# Swaps in an antibody Fv against a Bacteriovorax oxidoreductase molybdopterin-binding domain protein

Target, from unclassified Bacteriovorax (residues unprefixed): MKGIFTILLALVFISNANARVPRQKIHLVGNYDKSIKSSFKVDFLNKYKLKKIKIRDPYQDNNFYEFEGLSLADIFNYFGPKAKSLDVVAINLYKINFKRNHPRAKKTFFVFKENGKFINVDKMGPMRIVRDYQGIIKDTDLALEGVEWVWMIKELRFE

Starting Fv (heavy H:, light L:, each numbered sequentially): VH: QVKLVESGGGVVQPGRSLRLSCEASGFTFRIYNDHWVRQAPGKGLEWVAVIARGTSETYYADSVKGRFTISRDNSKNTVFMQMDSLRAEDTAVYYCHRLYISPRKFDFYWGQGTLVTVSS VL: DIQMTQSPSTLSASVGDRVTITCRASQFISSFLAWYQQKPGKAPKLLIYKASTLESGVPSRFSGSGSETHFTLTISSLQPDDVATYYCQEYLILPHTFGQGTKVEIK

Structure prediction before any mutation:
């Protein structure tokens, strides 16, 4: 009995460590669906139909990563069904605005897993924007092409 | 060659104004958060203000709110700090500090500092 | 705001001694902690970022450790050139707060 309890405790710790949800919350502000709680940890997103996408990350040496999350279109439809625009706000105050009719709304993704693991703060989580992008983005092009790649998202402001 | 150079420091009387500039050179491809950090004589480092990359949102230490204004002119690669209603306790060396953080890159840059002395 | 508590305030040691400086954050900052060295009349010099990553050109006798809220800077064998004031800084949450500093002296 004591040995079984010790093994069970070790398995619980290992499971929690491997599946650890980032502590930081995402906050919903403004014209969002008020039936949804105003803040959540990213595991809350598992209740939605998620997308898995293989994307070359120009900020990680142009290597491929499999990301999991929601498209910008999904973000509007699930959280801000009456909103016409969205401010995405990072912890460091970086902010970018998207209109609902953004031409790449189905190809811009709010991701919270990378290669099957939650993205912790050390990797610019708990949520990041990635874009499906063809080819290699040169460093000289990142100032323009990278503007929508928001990291360490803390708030979604619907308007 | 990456460089930050502050200017605009000097001696002023209490209640007067100064405008600091920080000119950046050798930086390409990245939009940085730009900070001011100050150090009073014989004291530690004190964070003062930031202007964020992208939307240029600003944030200030409580000690300077309403008196100091950080701004940026990207066409001149220059960050400014307008310092109004200066007080004796604002006497310090003011450093420009540029920061870039990404999943794989952490870039920290400091200028040499410019001295502001507020005395009658 | 995050408070960064640094200890000791002053440290005296002999050449060759192992020196340890600690920094405690009042809130979780992951590994977003930098260590600086500052000599009189000079700008701060980055030694370590991301809690434990040594900046290029910094002697290997410097090392950093810790995460979350408790961090250390270690000088494995103190040298005369290491006489300076050392600062920690968190850079996760604005405002990016500094510790109050540790002055390191040779006996």
């Amino acid at each position: 009995m004591k040995g079984i309890f010790t093994i069970l405790l070790a398995l619980v710790f290992i499971s929690n460590a491997n599946a650890r949800v980032p502590r930081q919350k995402i906050h919903l502000v403004g014209n969002y669906d008020k039936s949804i709680k105003s803040s959540f940890k990213v595991d809350f997103l598992n209740k939605y139909k998620l997308k898995k996408i293989k994307i070359r990350d120009p900020y990680q040496d142009n290597n491929f990563y499999e990301f999991e999350g929601l498209s910008l279109a999904d973000i509007f439809n699930y959280f801000g069904p009456k909103a016409k625009s969205l401010d995405v706000v990072a912890i460091n105050l970086y902010k970018i605005n998207f209109k609902r009719n953004h031409p790449r709304a189905k190809k811009t993704f709010f991701v919270f897993k990378e290669n099957g693991k939650f993205i912790n703060v050390d990797k610019m989580g708990p949520m990041r924007i990635v874009r499906d992008y063809q080819g290699i983005i040169k460093d000289t092009d990142l100032a323009l092409e990278g503007v929508e790649w928001v990291w360490m998202i803390k708030e979604l402001r619907f308007e | 060659q990456v460089k930050l150079v502050e200017s605009g420091g000097g001696v002023v009387q209490p209640g007067r104004s100064l405008r600091l500039s920080c000119e950046a050179s050798g930086f390409t491809f990245r939009i940085y958060n730009d900070h001011w950090v100050r150090q009073a004589p014989g004291k530690g480092l004190e964070w003062v203000a930031v202007i964020a990359r992208g939307t240029s949102e600003t944030y200030y230490a409580d000690s300077v709110k309403g008196r100091f204004t950080i701004s940026r002119d990207n066409s001149k690669n220059t960050v400014f700090m307008q310092m109004d209603s200066l007080r004796a306790e604002d006497t310090a060396v003011y450093y420009c500090h540029r920061l870039y953080i990404s999943p794989r890159k952490f870039d920290f840059y400091w200028g040499q500092g410019t001295l502001v002395t507020v005395s009658s | 705001d995050i408070q960064m508590t640094q200890s000791p305030s002053t440290l005296s040691a002999s050449v060759g001694d192992r020196v340890t400086i600690t920094c405690r954050a009042s809130q979780f900052i992951s590994s977003f902690l930098a260590w600086y060295q500052q000599k009189p009349g000079k700008a701060p010099k980055l030694l370590i970022y991301k809690a434990s990553t040594l900046e290029s050109g910094v002697p290997s006798r410097f090392s950093g450790s810790g995460s979350e809220t408790h961090f250390t800077l270690t000088i494995s064998s103190l040298q005369p050139d290491d006489v300076a004031t050392y600062y920690c800084q968190e850079y996760l949450i604005l405002p990016h707060t500094f510790g109050q500093g540790t002055k390191v002296e040779i006996k």

All structures and effects on binding below were computed, so treat them as plausible guesses rather than measurements.

## H:p.Phe29Lys and L:p.Leu92Ile

H:Phe29 in CDR-H1 lay against target Asp139 and Thr140, and L:Leu92 in CDR-L3 against Val121. The modelled interface deteriorated sharply, and the starting design remained the incumbent. No reliable binding geometry emerged, so neither swap could be singled out.

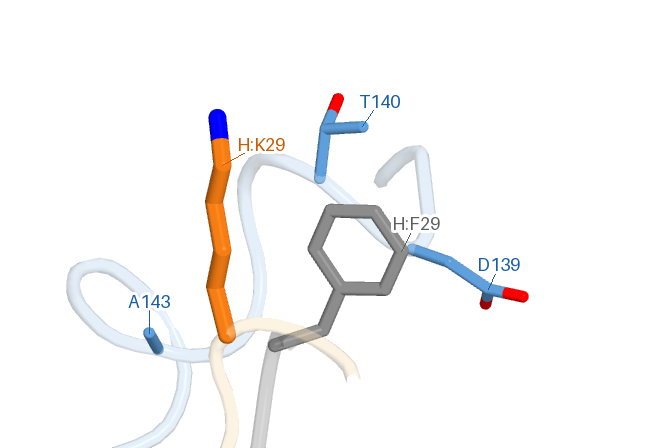
H:p.Phe29Lys overlaid on the earlier pose near Asp139 and Thr140, with the old side chain gray, the new orange and target residues blue. Dashes in these pictures mark polar contacts in a single prediction; only those that persist from model to model count as bonds in the text.

## H:p.Gly54Asp

H:Gly54 in CDR-H2 grazed Tyr94. With aspartate, the modelled interface deteriorated. The variant could not be placed confidently; perhaps this loop needed glycine's small size or backbone freedom.

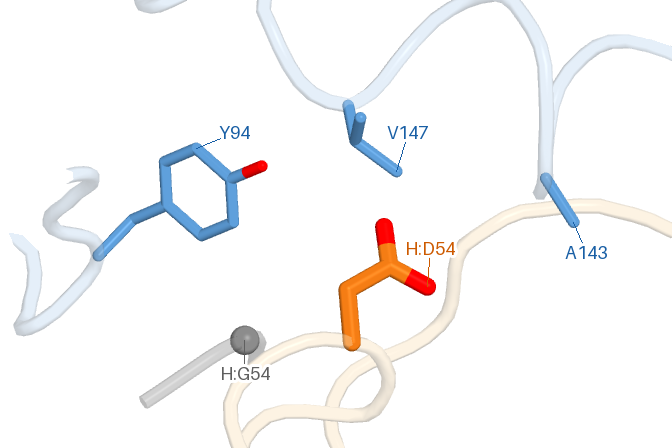
H:p.Gly54Asp near Tyr94, Ala143 and Val147.

## H:p.Arg104Gln and L:p.Ser31Asn

H:Arg104 in CDR-H3 rested against Gln60, while L:Ser31 in CDR-L1 had no lasting contact. A large deterioration of the modelled interface followed. Losing arginine's reach and charge may have mattered, but there was no dependable pose to inspect.

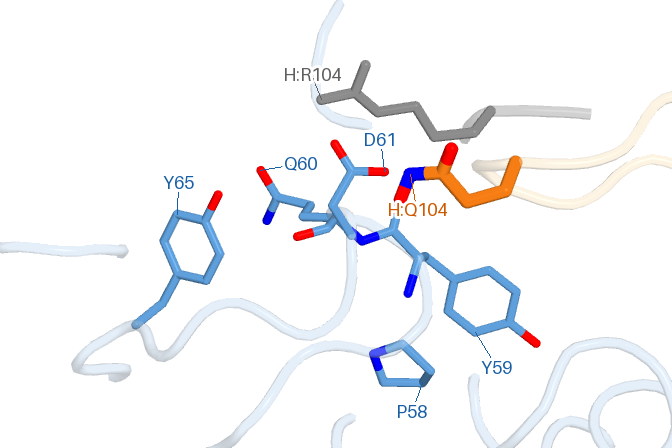
H:p.Arg104Gln near Gln60, Asp61 and Tyr65.

## H:p.Phe29Leu and L:p.Phe32Tyr

H:Phe29 contacted Asp139 and Thr140; L:Phe32 in CDR-L1 covered Val121, Asp122, Met124 and Met152. The modelled interface improved, making this variant the incumbent.

L:Tyr32 kept most of that packing and hydrogen-bonded to the backbone of Val121 and Asp122, while H:Leu29 brushed Asp139, Leu142 and Ala143. Hydrogen bonds also appeared from H:Arg104 to Gln60 and from L:Lys50 to the Asp122 backbone. Adding a hydroxyl while keeping the ring plausibly suited a greasy patch edged by exposed backbone, though neither swap was tested alone.

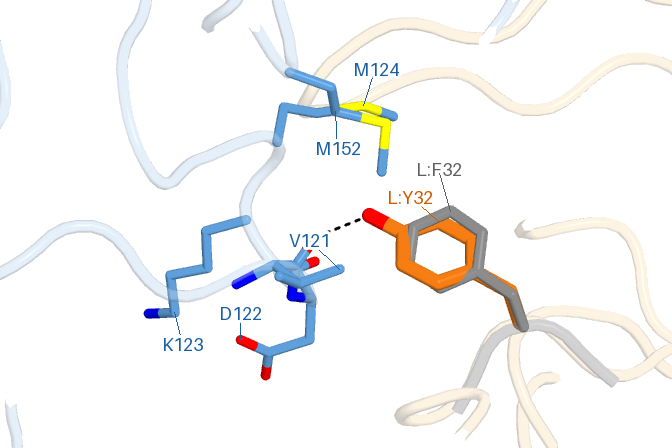
L:p.Phe32Tyr near Val121, Asp122 and Met152.

## H:p.Gly54Phe

H:Gly54 sat just within reach of Tyr94. Phenylalanine made the modelled interface deteriorate severely, leaving no trustworthy pose. Since acidic and aromatic replacements had both lost, limited room or backbone shape seemed a likelier cause than charge.

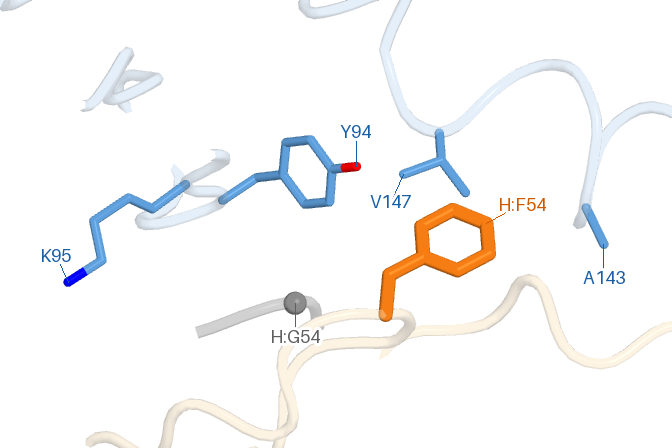
H:p.Gly54Phe near Tyr94 and Lys95.

## H:p.Thr28Leu and H:p.Ile31Arg

In CDR-H1, H:Thr28 had no consistent partner, and H:Ile31 skimmed Tyr59 and Leu142. Together the swaps improved the modelled interface, and both were carried forward.

H:Arg31 lay along Tyr94 and Val147, hydrogen-bonding to Tyr94 and the backbone of Val147 and Trp149. H:Leu28 only grazed Asp139. Elsewhere, H:Leu29 settled against Ala143, H:Pro103 met Tyr59, and the H:Ile101 backbone bonded to Trp151. Arginine, a long chain tipped with hydrogen-bond donors, looked well matched to this site, although its share of the gain was not isolated.

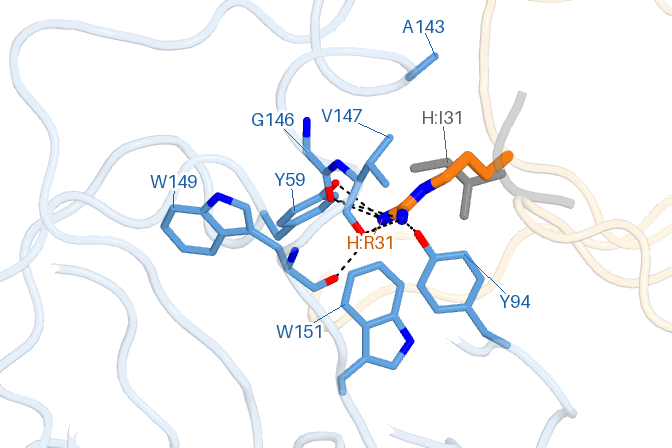
H:p.Ile31Arg near Tyr94, Val147 and Trp149.

## H:p.Tyr59Gln

H:Tyr59 in CDR-H2 now made only glancing contact with Leu93. The modelled interface improved with glutamine, which joined the incumbent. H:Gln59 touched Leu93 just as lightly, so the contacts did not explain the gain.

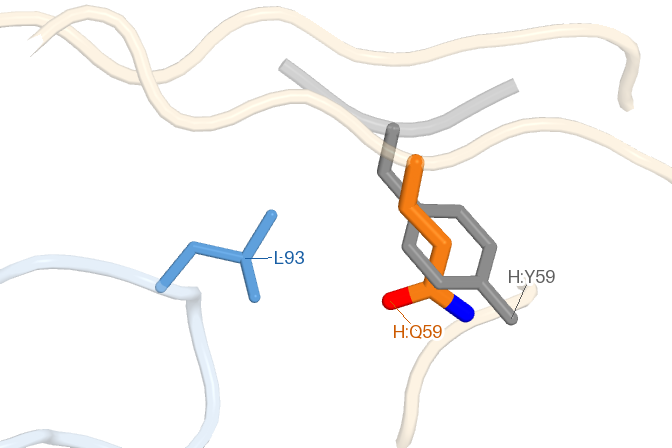
H:p.Tyr59Gln beside Leu93.

## H:p.Ser102Phe and L:p.Leu92Phe

H:Ser102 in CDR-H3 sat against Trp151, and L:Leu92 against Ile91 and Val121. Here the modelled interface deteriorated greatly. No convincing arrangement was found, possibly because one or both rings crowded an already filled space.

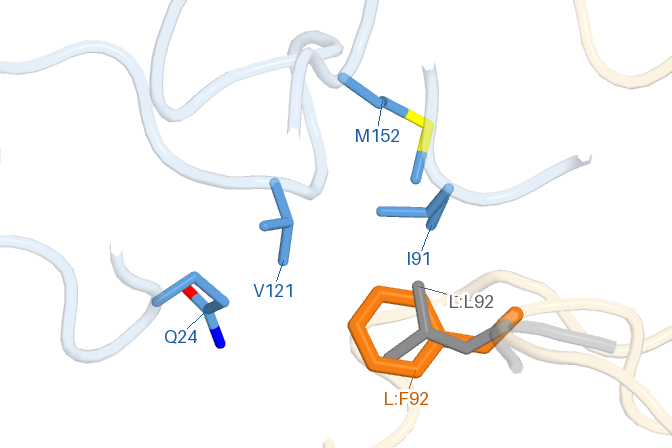
L:p.Leu92Phe near Ile91, Val121 and Met152.

## L:p.Tyr32Val

L:Tyr32 bonded to the Val121 backbone and covered Val121, Asp122 and Met152. This swap alone caused a steep deterioration of the modelled interface.

Valine scarcely reached Val121. The bonds from H:Arg104 to Gln60 and L:Lys50 to Asp122 disappeared, and a new salt bridge between L:Glu68 and Arg23 did not compensate. A short, branched side chain apparently could not span the patch that either aromatic ring had covered.

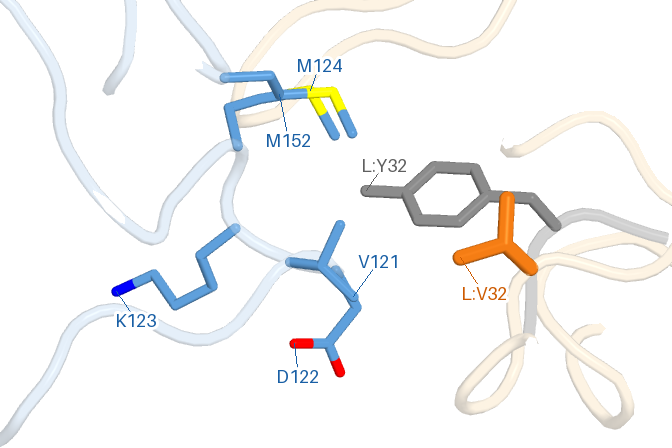
L:p.Tyr32Val near Val121, Asp122 and Met152.

## H:p.Leu29Asp and H:p.Tyr100Phe

H:Leu29 leaned on Ala143, while H:Tyr100 in CDR-H3 brushed Tyr59 and Trp151. The modelled interface deteriorated, and the incumbent stayed.

H:Phe100 sat more firmly against Trp151, but H:Asp29 only skimmed Tyr59 and Leu142. H:Arg31 lost its bond to Tyr94, as did H:Arg104 to Gln60. Replacing a hydrophobic contact with a charge may have unsettled CDR-H1, though the missing hydroxyl could also have contributed.

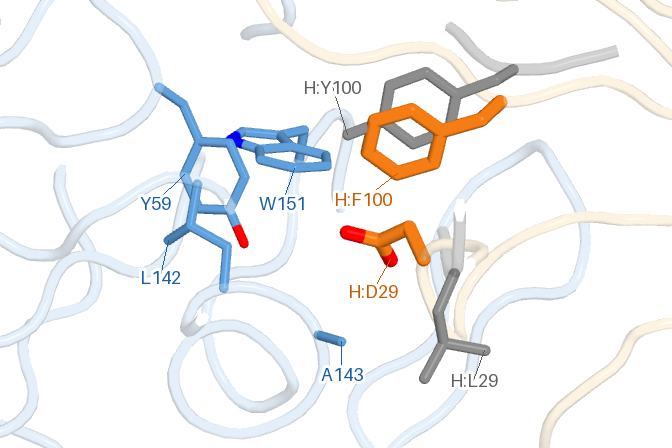
H:p.Leu29Asp and H:p.Tyr100Phe near Tyr59, Leu142, Ala143 and Trp151.

## H:p.Leu29Ser and H:p.Gln59Tyr

H:Leu29 contacted Ala143, and H:Gln59 lightly met Leu93. With this pair, the modelled interface deteriorated markedly.

The restored H:Tyr59 lay against Leu93, but H:Ser29 held no stable contact. H:Arg30 lost its salt bridge to Asp139, and H:Arg31 its bond to Tyr94. Both swaps probably cost something: tyrosine had already fared worse than glutamine, and serine lacked leucine's hydrophobic reach.

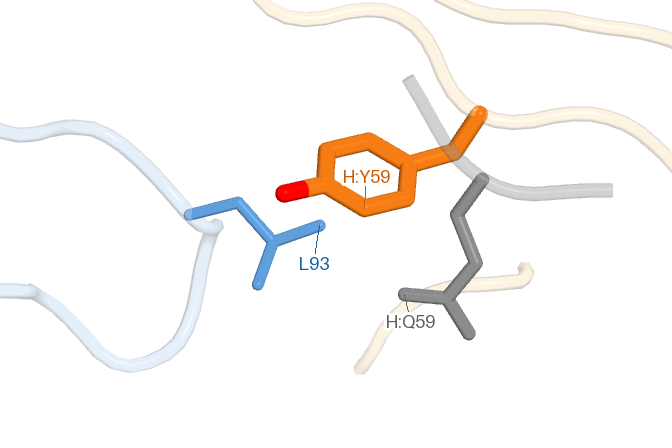
H:p.Gln59Tyr beside Leu93.

## H:p.Thr55Trp

H:Thr55 in CDR-H2 rested on Lys95. The modelled interface was essentially unchanged, so threonine stayed. Tryptophan kept Lys95 and reached Asn97, while H:Arg31 gained a bond to the Gly146 backbone. The position seemed to tolerate bulk without rewarding it.

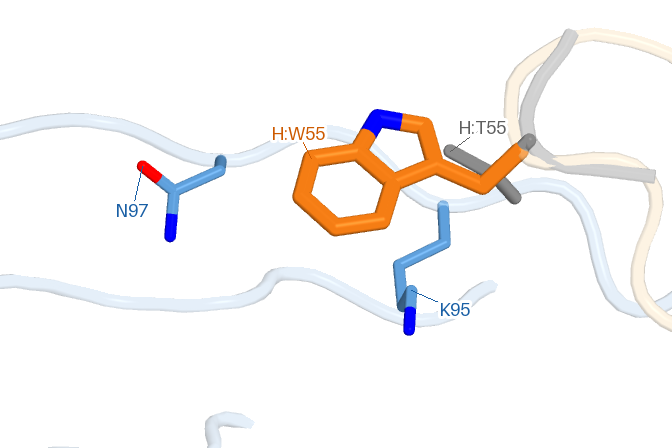
H:p.Thr55Trp near Lys95 and Asn97.

## H:p.Leu29Gly and H:p.Pro103Ala

H:Leu29 touched Ala143, and H:Pro103 in CDR-H3 nestled among Tyr59, Gln60, Met124 and Trp151. The result was a major deterioration of the modelled interface.

H:Ala103 retained only Tyr59, and H:Gly29 hardly reached Ala143. The H:Arg30 salt bridge vanished, along with the bonds from H:Arg31 to Tyr94 and H:Arg104 to Gln60. Both swaps removed packing surface and probably loosened their loops.

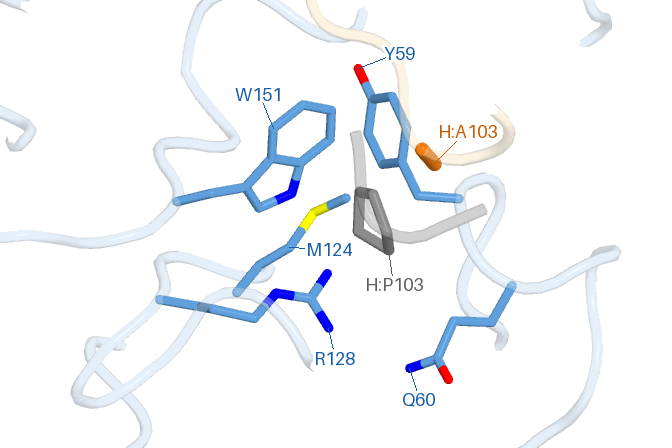
H:p.Pro103Ala near Tyr59, Gln60, Met124 and Trp151.

## H:p.Arg31Met and H:p.Arg104Gln

H:Arg31 bonded to Tyr94 and the Trp149 backbone and touched Trp151. H:Arg104 bonded to Gln60 and Tyr65 and formed a salt bridge with Asp61. The modelled interface deteriorated heavily.

H:Met31 still lay against Tyr94, and H:Gln104 against Gln60, but those polar interactions were gone. Packing alone appeared insufficient at one or both sites, consistent with the earlier variant carrying H:Gln104.

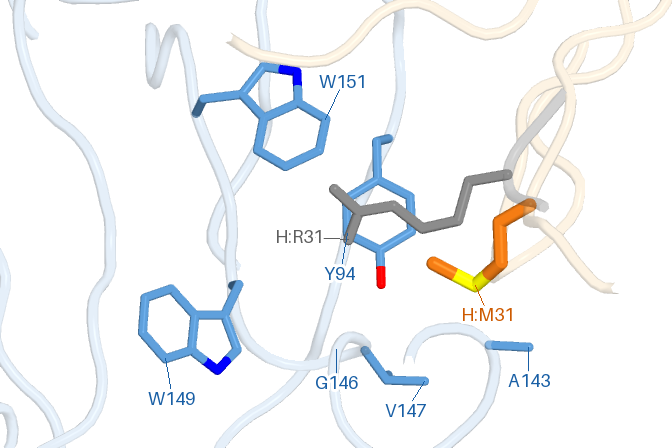
H:p.Arg31Met near Tyr94, Trp149 and Trp151.

## H:p.Arg30Leu and H:p.Glu57Leu

H:Arg30 in CDR-H1 paired with Asp139, while H:Glu57 in CDR-H2 paired with Lys95 and touched Leu93. The leucines made the modelled interface deteriorate sharply.

H:Leu57 kept Leu93 and H:Leu30 grazed Ala143, but neither could form a salt bridge. H:Leu29 also left Ala143, and H:Arg104 lost its bonds to Gln60 and Tyr65. The charge pairs may have helped align the wider interface.

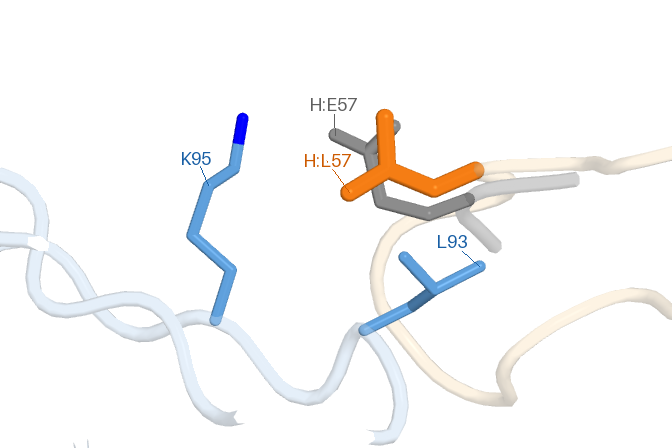
H:p.Glu57Leu near Leu93 and Lys95.

## H:p.Lys105Tyr and L:p.Lys50Ala

H:Lys105 in CDR-H3 had no regular partner; L:Lys50 in CDR-L2 lay against Asp122 and bonded to its backbone. Deterioration of the modelled interface was severe.

H:Tyr105 gained a hydrogen bond to Asp61, but L:Ala50 lost touch with the target, and H:Arg104 no longer bonded to Gln60. Alanine was probably too short, and tyrosine may have disturbed the neighbouring arginine.

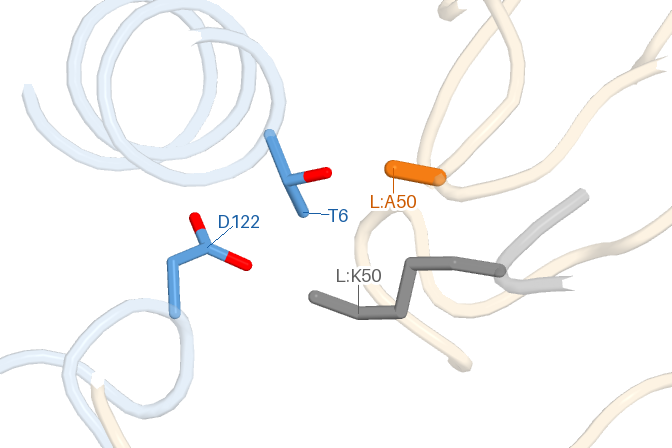
L:p.Lys50Ala with Asp122 and Thr6.

## L:p.Phe28Tyr

L:Phe28 in CDR-L1 lay against Arg23. The modelled interface held about level, and the incumbent was retained. Tyrosine kept Arg23 and added Val121, but its hydroxyl found no hydrogen bond to the target, perhaps explaining the tie.

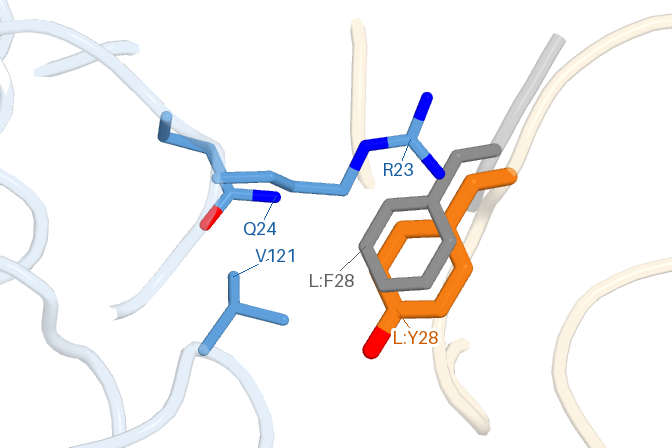
L:p.Phe28Tyr near Arg23 and Val121.

## What the predictions favored

The best design carried H:p.Thr28Leu, H:p.Phe29Leu, H:p.Ile31Arg, H:p.Tyr59Gln and L:p.Phe32Tyr. Its modelled interface was confidently placed and greatly improved over the start.

Final Fv: VH: QVKLVESGGGVVQPGRSLRLSCEASGFLLRRYNDHWVRQAPGKGLEWVAVIARGTSETQYADSVKGRFTISRDNSKNTVFMQMDSLRAEDTAVYYCHRLYISPRKFDFYWGQGTLVTVSS VL: DIQMTQSPSTLSASVGDRVTITCRASQFISSYLAWYQQKPGKAPKLLIYKASTLESGVPSRFSGSGSETHFTLTISSLQPDDVATYYCQEYLILPHTFGQGTKVEIK

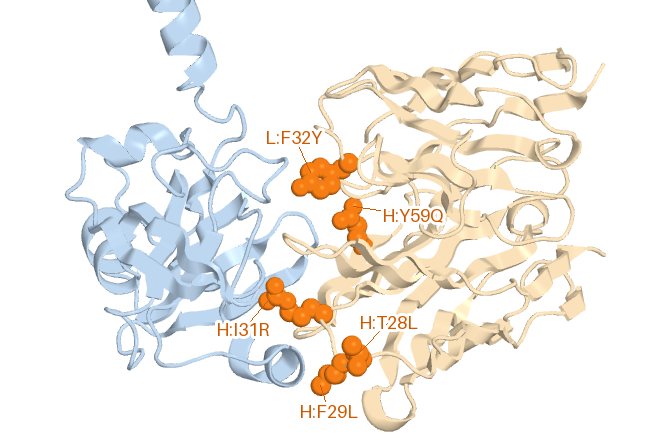
The final complex, with the target pale blue, the binder pale orange and changed side chains as orange spheres.

The predictions favored compact CDR-H3 packing, with H:Ile101, H:Ser102 and H:Pro103 against the surface around Met124 and Trp151. Around it, they favored long hydrogen-bond donors: H:Arg31 toward Tyr94 and the Trp149 backbone, H:Arg104 toward Gln60, Asp61 and Tyr65, and aromatic L:Tyr32 with L:Lys50 toward the Val121 and Asp122 backbone. Complementary charges at H:Arg30 and H:Glu57, leucines at H:29 and L:92, and glutamine at H:59 completed the preferred set.

The clearest things to avoid, from single swaps, were replacing H:Gly54 and shrinking L:Tyr32. Paired swaps argued less directly against removing the interface charges, trimming H:Pro103, making H:29 small or polar, and putting rings at H:102 and L:92. Extra bulk at H:55 or a hydroxyl at L:28 brought no predicted benefit.